Changing a Nanobody's Contacts with a Polyketide Cyclase Family Protein, One Residue at a Time

Our target is a protein from Pseudomonadota, in the polyketide cyclase / dehydrase and lipid transport family; the sequence we worked with may be one domain of it. Proteins of this family typically fold around a cavity that holds a greasy ligand.

Target sequence: MSSQFPFHREATVRVAAKPEAVFALLDDPQRLGAHMEKPSLMMAGATMKIETDSNKGKALGSVITLKGRVLGMALSVSEKVTDYAPPLRKSWETFGETHLLVVGAYRMGFVLTPDAGSSTLRVWIDYDWPAGRWARLLGKLLGRLYADWCVQRMAIDAVRAF

The binder was a nanobody, a single antibody domain of 125 residues, which touches its target mainly through three loops, CDR1 to CDR3.

Starting binder sequence: QVQLVESGGGVVQTGDSLMLSCTVSGHTFSTTNIGWFRQTPRKQREFVAAIFYFGGDTIYGNSVKGRFTVSRDNAKNMVYLRMNSLKPEDTAVYFCAVLEPGKVITVDESDYDYWGQGTQVTVSS

Here is the predicted structure of the unmutated complex.
Amino acid sequence: MSSQFPFHREATVRVAAKPEAVFALLDDPQRLGAHMEKPSLMMAGATMKIETDSNKGKALGSVITLKGRVLGMALSVSEKVTDYAPPLRKSWETFGETHLLVVGAYRMGFVLTPDAGSSTLRVWIDYDWPAGRWARLLGKLLGRLYADWCVQRMAIDAVRAF
Amino acid sequence: QVQLVESGGGVVQTGDSLMLSCTVSGHTFSTTNIGWFRQTPRKQREFVAAIFYFGGDTIYGNSVKGRFTVSRDNAKNMVYLRMNSLKPEDTAVYFCAVLEPGKVITVDESDYDYWGQGTQVTVSS
Repeated sequence: MSSQFPFHREATVRVAAKPEAVFALLDDPQRLGAHMEKPSLMMAGATMKIETDSNKGKALGSVITLKGRVLGMALSVSEKVTDYAPPLRKSWETFGETHLLVVGAYRMGFVLTPDAGSSTLRVWIDYDWPAGRWARLLGKLLGRLYADWCVQRMAIDAVRAF
Repeated sequence: QVQLVESGGGVVQTGDSLMLSCTVSGHTFSTTNIGWFRQTPRKQREFVAAIFYFGGDTIYGNSVKGRFTVSRDNAKNMVYLRMNSLKPEDTAVYFCAVLEPGKVITVDESDYDYWGQGTQVTVSS
């Protein structure tokens, strides 16, 4: 893993499906949106709207924008797909300014390895402190929880789908 | 220093239930995922179950799904494995384990840093 981000979380699970099926599930914009919405709600009740470009997050360079509000504060982040190699891997990374509460810039992705008719799925996130001194204290406590939730949701949903 | 202590093993009959306990000390239990593994003499440790520290999510090995239930009690720093409808093939040494830093949930035994000494479960025909 790159050491440019100070924090890293990951999960590794076996999924009872071939990489093509697992990739198709995880590449689904509807499923991706549901996960991001749920973690945001658990982090102070924020709701996030997910907007995609014409490629719907399914191509290198595709852009996904998340916007929301909590307690009158606007939250926003834009992500760009930085690695797209179906059926084996996909990753994305924030770009531009991030306006989030508990994490700053991040990159996230998954890797599939074939395993005799099944797959080994690794889901990972690298993330930074949020901006500002007050936000850094909050991020120290809650940022790990949020990162763990993101990784957990993706990994467990894949296991349960098959 | 992290310590894990399993308890509750013993000899039971086919069809019985048994509950194992794991006490975790020296670790921040409330933010730690715990896995259960088992080992028979001729096989590598087999993943049994894991429970996430937030949200109550659980994952089970295929051979025990529907029969075993994992739960946790954060106030007591304990994780439990309730084993129902036991079969002779469930005979094994059962271990609880804590993930290495940077890991959330994994079924891969090589990703676990700290292990208990294990507790023997024997299911008679």

Residues are numbered straight along each chain as shown, not by an antibody scheme.

The site on the target had two main parts. One was an edge of strand, H8 to R14. The other was a long helix, whose residues from R144 to R160 offered a mix of greasy, polar and charged side chains. M42, on another helix, sat at the margin. In the starting model, the binder's CDR3 ran along the strand, with backbone hydrogen bonds from G102 and V104 to the target's E10, and from I105 and V107 to its T12. CDR2 lay over the helix with F52, Y53, F54 and D57. CDR1 added one backbone hydrogen bond, from T31 to the target's R144.

The structures and the binding effects described here are all computed, not measured, and whether any of these designs really binds is unknown. Each trial made one change to the best design so far, which I'll call the baseline.

1. Let's talk about V104A, in CDR3. It was predicted to hurt binding badly, so the baseline stayed as it was. In the baseline, V104 did two jobs: its backbone hydrogen-bonded to the target's E10, and its side chain sat against E10, D148 and V151, touching both strand and helix. For A104 the model gave no pose we could trust, so we can't say which contacts survived. A likely reason is size: alanine is smaller than valine and leaves less greasy surface to fill that spot.

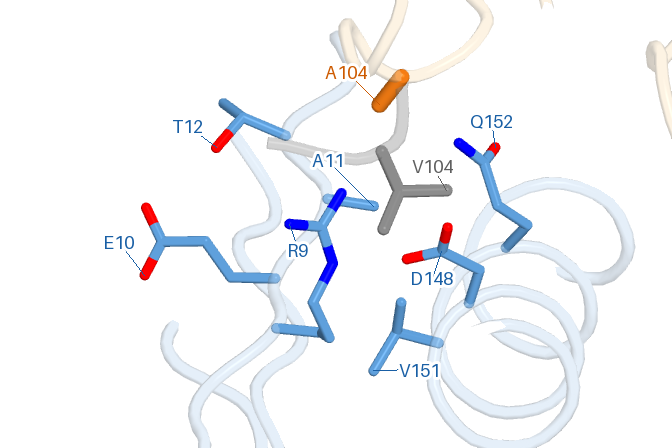
Close-up of V104A, with the old side chain in gray, the new one in orange and target residues including E10, D148 and V151 in blue. These views use one predicted model apiece and draw its polar contacts as dashes; a bond that most other predictions lack is treated as absent in the text.

2. F52M, in CDR2, left the binder much weaker, by prediction, and the baseline was kept. F52 had rested its ring against Q152 on the target's helix. With M52, the modelled complex was too uncertain to read contacts from. Methionine is also greasy, so greasiness alone was probably not enough here. What it lacks is the flat aromatic ring, and that may be what this position was using.

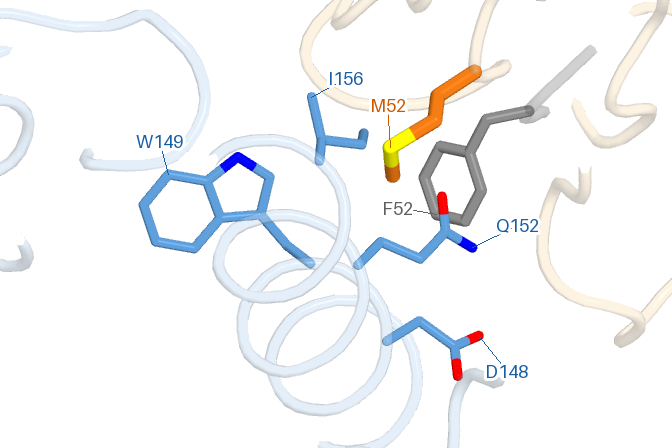
Close-up of F52M, with target residues D148, W149, Q152 and I156.

3. Next came Y53W, the neighbouring position in CDR2. Set against the baseline, the variant was predicted to be far worse, and it was not carried forward. Y53 had lain against the target's L145 and D148 and had also hydrogen-bonded to D148. No reliable pose came back for W53. Both side chains are aromatic, but tryptophan is bulkier and has no hydroxyl, so it probably could not stand in for tyrosine beside that aspartate.

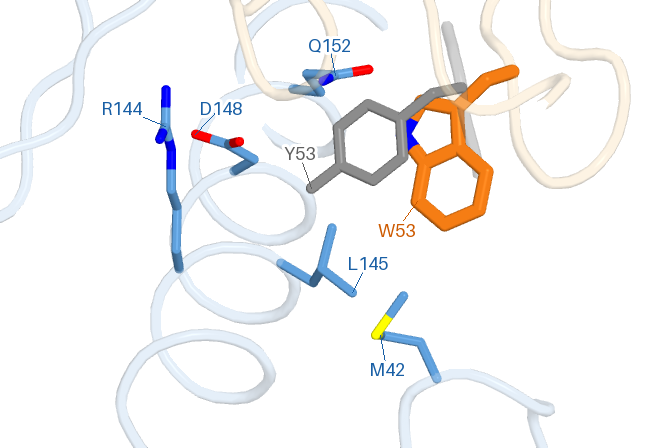
Close-up of Y53W, with target residues M42, R144, L145, D148 and Q152.

4. T106P, in CDR3, appeared strongly detrimental to binding in the predictions, and the baseline did not move. T106 itself made only slight contact with the target's T12. Its neighbours mattered more: I105 and V107, on either side, both held T12 through backbone hydrogen bonds. The model could not place the P106 variant with confidence. Proline stiffens the backbone, so the change may have upset the loop shape those neighbours relied on.

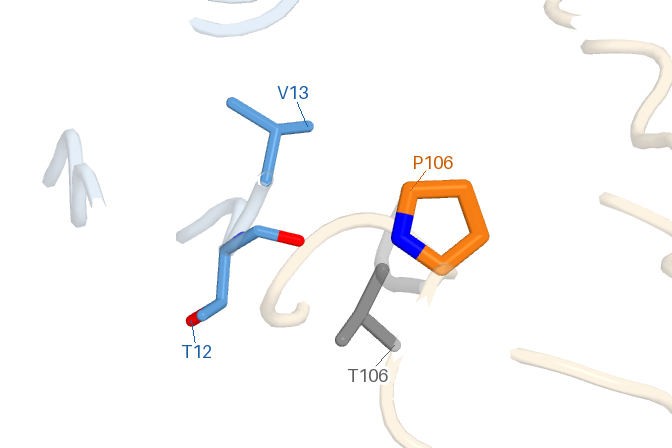
Close-up of T106P, the variant laid onto the earlier design's pose, with target residues T12 and V13.

5. Let's talk about D108K, near the end of CDR3. It was predicted to help binding, by a plain margin, and it became the new baseline. D108 had made no steady contact with the target. K108 lay against T12 on the target's strand. The new contact may have contributed, but so may the loss of the aspartate's negative charge, since the strand carries two arginines, R9 and R14. This one trial can't separate the two.

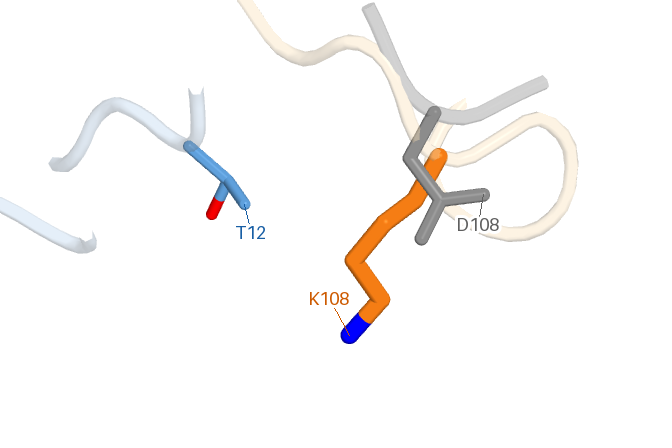
Close-up of D108K, with target residue T12.

6. I105V, in the middle of CDR3, left a binder predicted to be about as good as the baseline, so the baseline stayed. I105 had held the target's T12 through a backbone-to-backbone hydrogen bond, and V105 kept that same bond. Valine is only slightly smaller than isoleucine and just as greasy. Since the listed contact came from the backbone, it is no surprise that a small trim to the side chain made little difference.

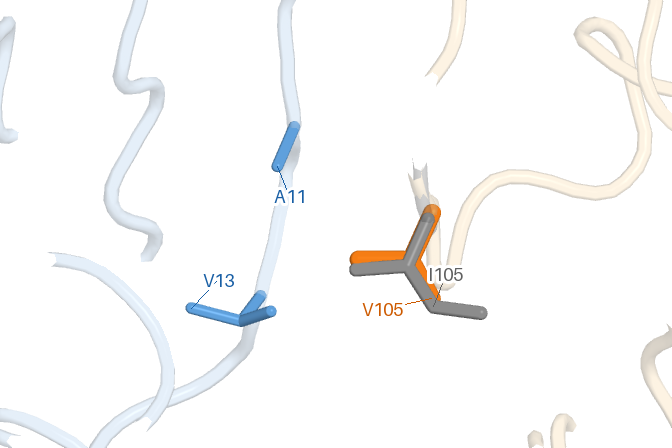
Close-up of I105V, with target residues A11 and V13.

7. Then F54L, back in CDR2. Set against the baseline, the variant was predicted to be better, and it was carried forward. In the design it replaced, F54 had leaned on the target's L41 and M42, while its backbone hydrogen-bonded to Q152. L54 kept the backbone bond but turned its side chain to D148 and W149 on the long helix. Two contacts elsewhere dropped out: binder I59 with the target's I156, and binder T106 with T12. The gain came despite those losses, perhaps because the smaller leucine, still greasy, suited the helix surface better than the large ring.

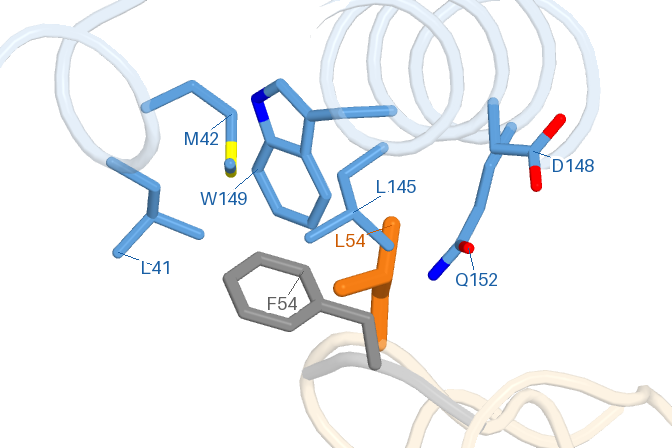
Close-up of F54L, with target residues L41, M42, L145, D148, W149 and Q152.

8. F52L, in CDR2, appeared detrimental to binding in the predictions, and the baseline held. On paper the swap looked harmless: F52 had touched the target's Q152 and I156, and so did L52. Around it, V104 picked up a contact with Q152, while Y53 lost its packing against D148. Leucine is greasy but has no ring, so it likely covered less of the helix than phenylalanine, even while touching the same residues.

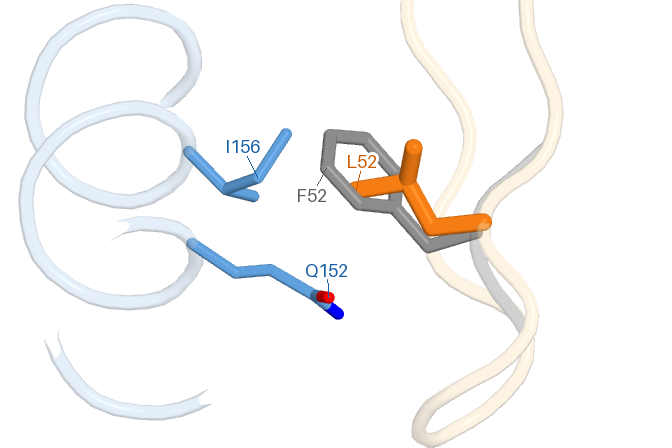
Close-up of F52L, with target residues Q152 and I156.

9. Let's talk about L54Y, at the CDR2 position now held by leucine. It was predicted to hurt binding, and the baseline was unchanged. This variant did not lack contacts. Y54 kept the backbone hydrogen bond to the target's Q152, stayed against W149, reached M42, and added a side-chain hydrogen bond to M42's backbone. Elsewhere, K103 gained a backbone hydrogen bond to R9. What went missing was the contact with D148. A large ring with a polar tip may simply have suited this spot less well than compact leucine, and the extra hydrogen bonds did not make up for it.

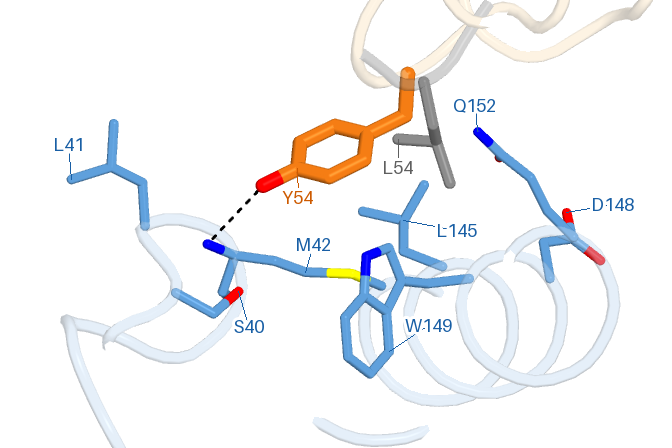
Close-up of L54Y, with target residues including M42, D148, W149 and Q152.

10. K103F, in CDR3, left a binder predicted to be no better and no worse, near enough, so the baseline was kept. K103 had lain along the target's E10 and paired its positive charge with that residue's negative one. F103 can't form a salt bridge, yet it still rested on E10, and its backbone picked up a hydrogen bond to R9. The new contacts perhaps offset the lost charge pair.

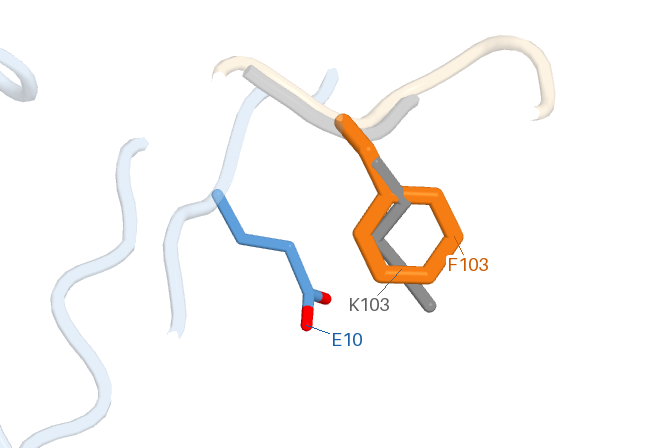
Close-up of K103F, with target residue E10.

11. The next change was L54N, at the same CDR2 position as before. Set against the baseline, it was predicted to be far worse, and it was dropped. L54 had rested on the target's D148 and W149, with its backbone bonded to Q152. For N54 the model settled on no dependable pose. Asparagine is small and polar, so it has little greasy surface to offer a residue like W149, which may be why it fared so poorly.

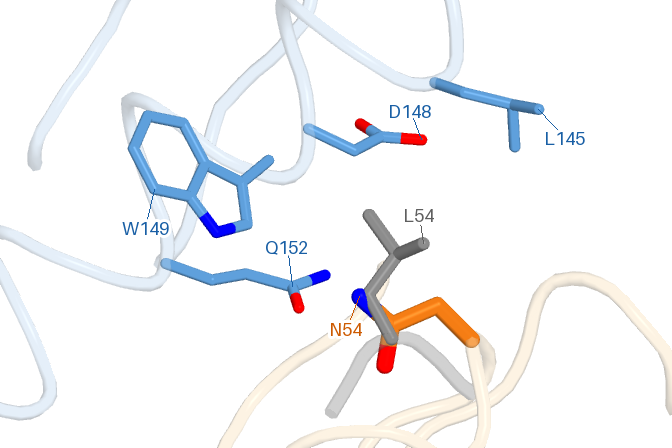
Close-up of L54N, with target residues L145, D148, W149 and Q152.

12. F52E, in CDR2, appeared severely detrimental to binding, again by prediction, and the baseline stood. F52 had covered the target's Q152 and I156. With E52, the placement was too uncertain to interpret. Glutamate swaps a greasy ring for a negative charge, and a charge is a poor partner for the greasy I156. The target's R153 is close by in sequence, but any attraction to it evidently did not rescue the prediction.

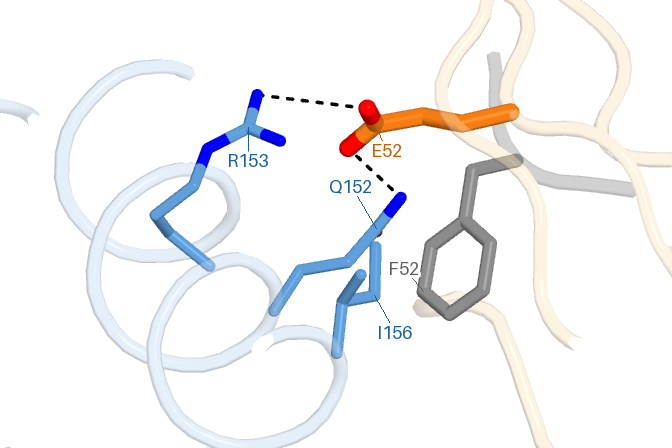
Close-up of F52E, with target residues Q152, R153 and I156.

13. Let's talk about D57Y, toward the end of CDR2. It was predicted to hurt binding badly, and the baseline remained. D57 was a busy residue: it hydrogen-bonded to the target's Q152, formed salt bridges with R153 and R160, and lay against I156. Y57 gave no trustworthy pose. Tyrosine can hydrogen-bond, but it carries no negative charge to set against two arginines, and that loss probably weighed heavily.

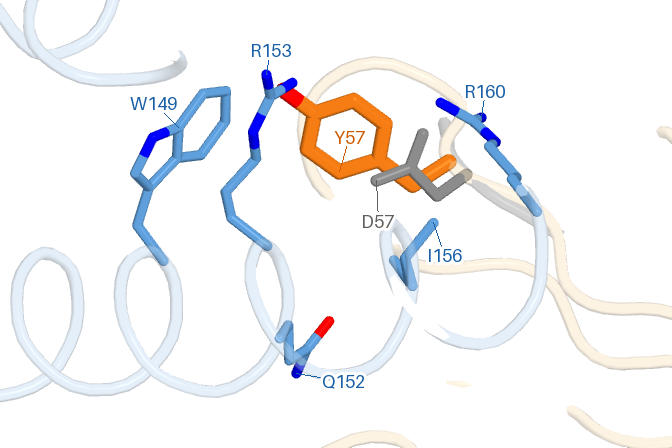
Close-up of D57Y, with target residues W149, Q152, R153, I156 and R160.

14. T106S, in CDR3, left a binder predicted to be stronger, by a plain margin, and it became the new baseline. The contacts don't explain this one. T106 had only grazed the target's T12, and S106 did the same. Serine is threonine without a methyl group, so the change was small and kept the hydroxyl. The benefit may lie in how the loop sits, but nothing in the listed contacts shows it.

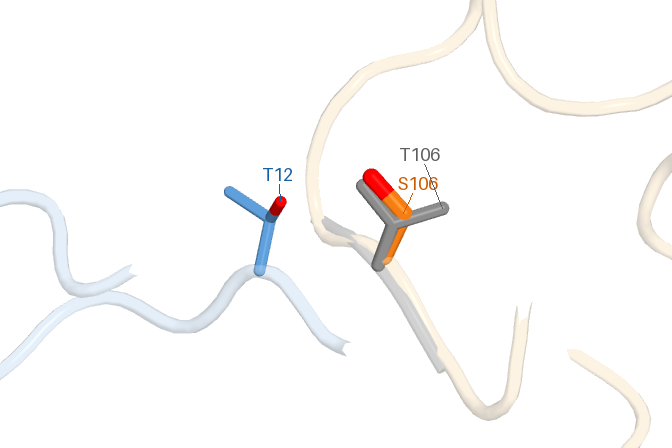
Close-up of T106S, with target residue T12.

15. K108N, near the end of CDR3, came out level with the baseline in the predictions, so K108 was kept. K108 had lain against the target's T12; the shorter N108 only brushed it. Losing most of that contact cost little, by the model's reckoning. Asparagine and lysine both lack the negative charge of the original aspartate, which fits the idea that removing that charge mattered more at 108 than touching T12.

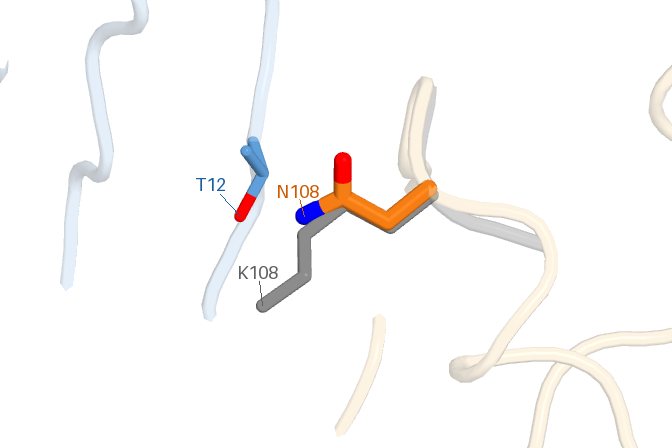
Close-up of K108N, with target residue T12.

The best design overall was therefore the baseline set in trial 14, which carries D108K, F54L and T106S together. It was predicted to bind far better than the starting design, and the model was confident in its interface.

Final binder sequence: QVQLVESGGGVVQTGDSLMLSCTVSGHTFSTTNIGWFRQTPRKQREFVAAIFYLGGDTIYGNSVKGRFTVSRDNAKNMVYLRMNSLKPEDTAVYFCAVLEPGKVISVKESDYDYWGQGTQVTVSS

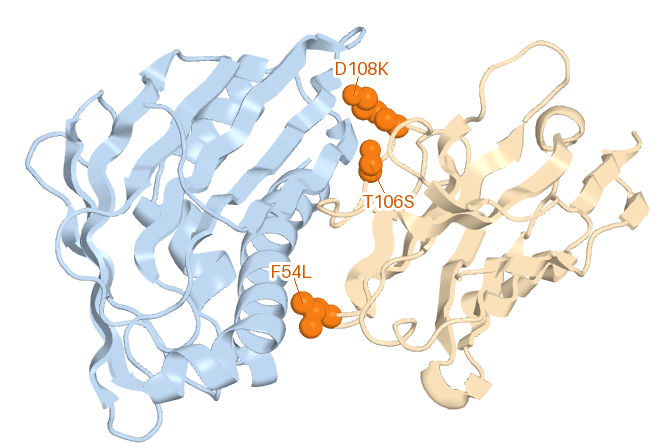
The whole final complex, with the target in pale blue, the binder in pale orange and the side chains that differ from the start as orange spheres.

So what does this target want from a binder, as far as the predictions go? Along the helix, they favor an aromatic ring at 52, over Q152 and I156: methionine, leucine and glutamate all fared worse than phenylalanine. At 53 they favor tyrosine, beside L145 and D148, over the one alternative tried, tryptophan. At 54 they favor a compact greasy side chain near W149; phenylalanine and tyrosine did less well, and polar asparagine did far worse. At 57 they favor a negative charge facing R153 and R160, though only tyrosine was tried in its place.

Along the strand, the backbone hydrogen bonds to E10 and T12 ran through every design whose contacts we could read. The predictions favor valine over alanine at 104, where strand and helix meet. They tolerate isoleucine or valine at 105, and lysine or phenylalanine at 103. At 106 they favor small serine, for reasons the contacts don't show, and warn against proline. At 108 they favor lysine or asparagine over aspartate.

The things to avoid, then, are trimming the greasy contact at 104, putting polar or charged groups where the helix is greasy, giving up the acid that faces the arginines, and stiffening the loop that runs along the strand. A longer list of contacts is no guarantee either: L54Y gained hydrogen bonds and was still predicted to be worse.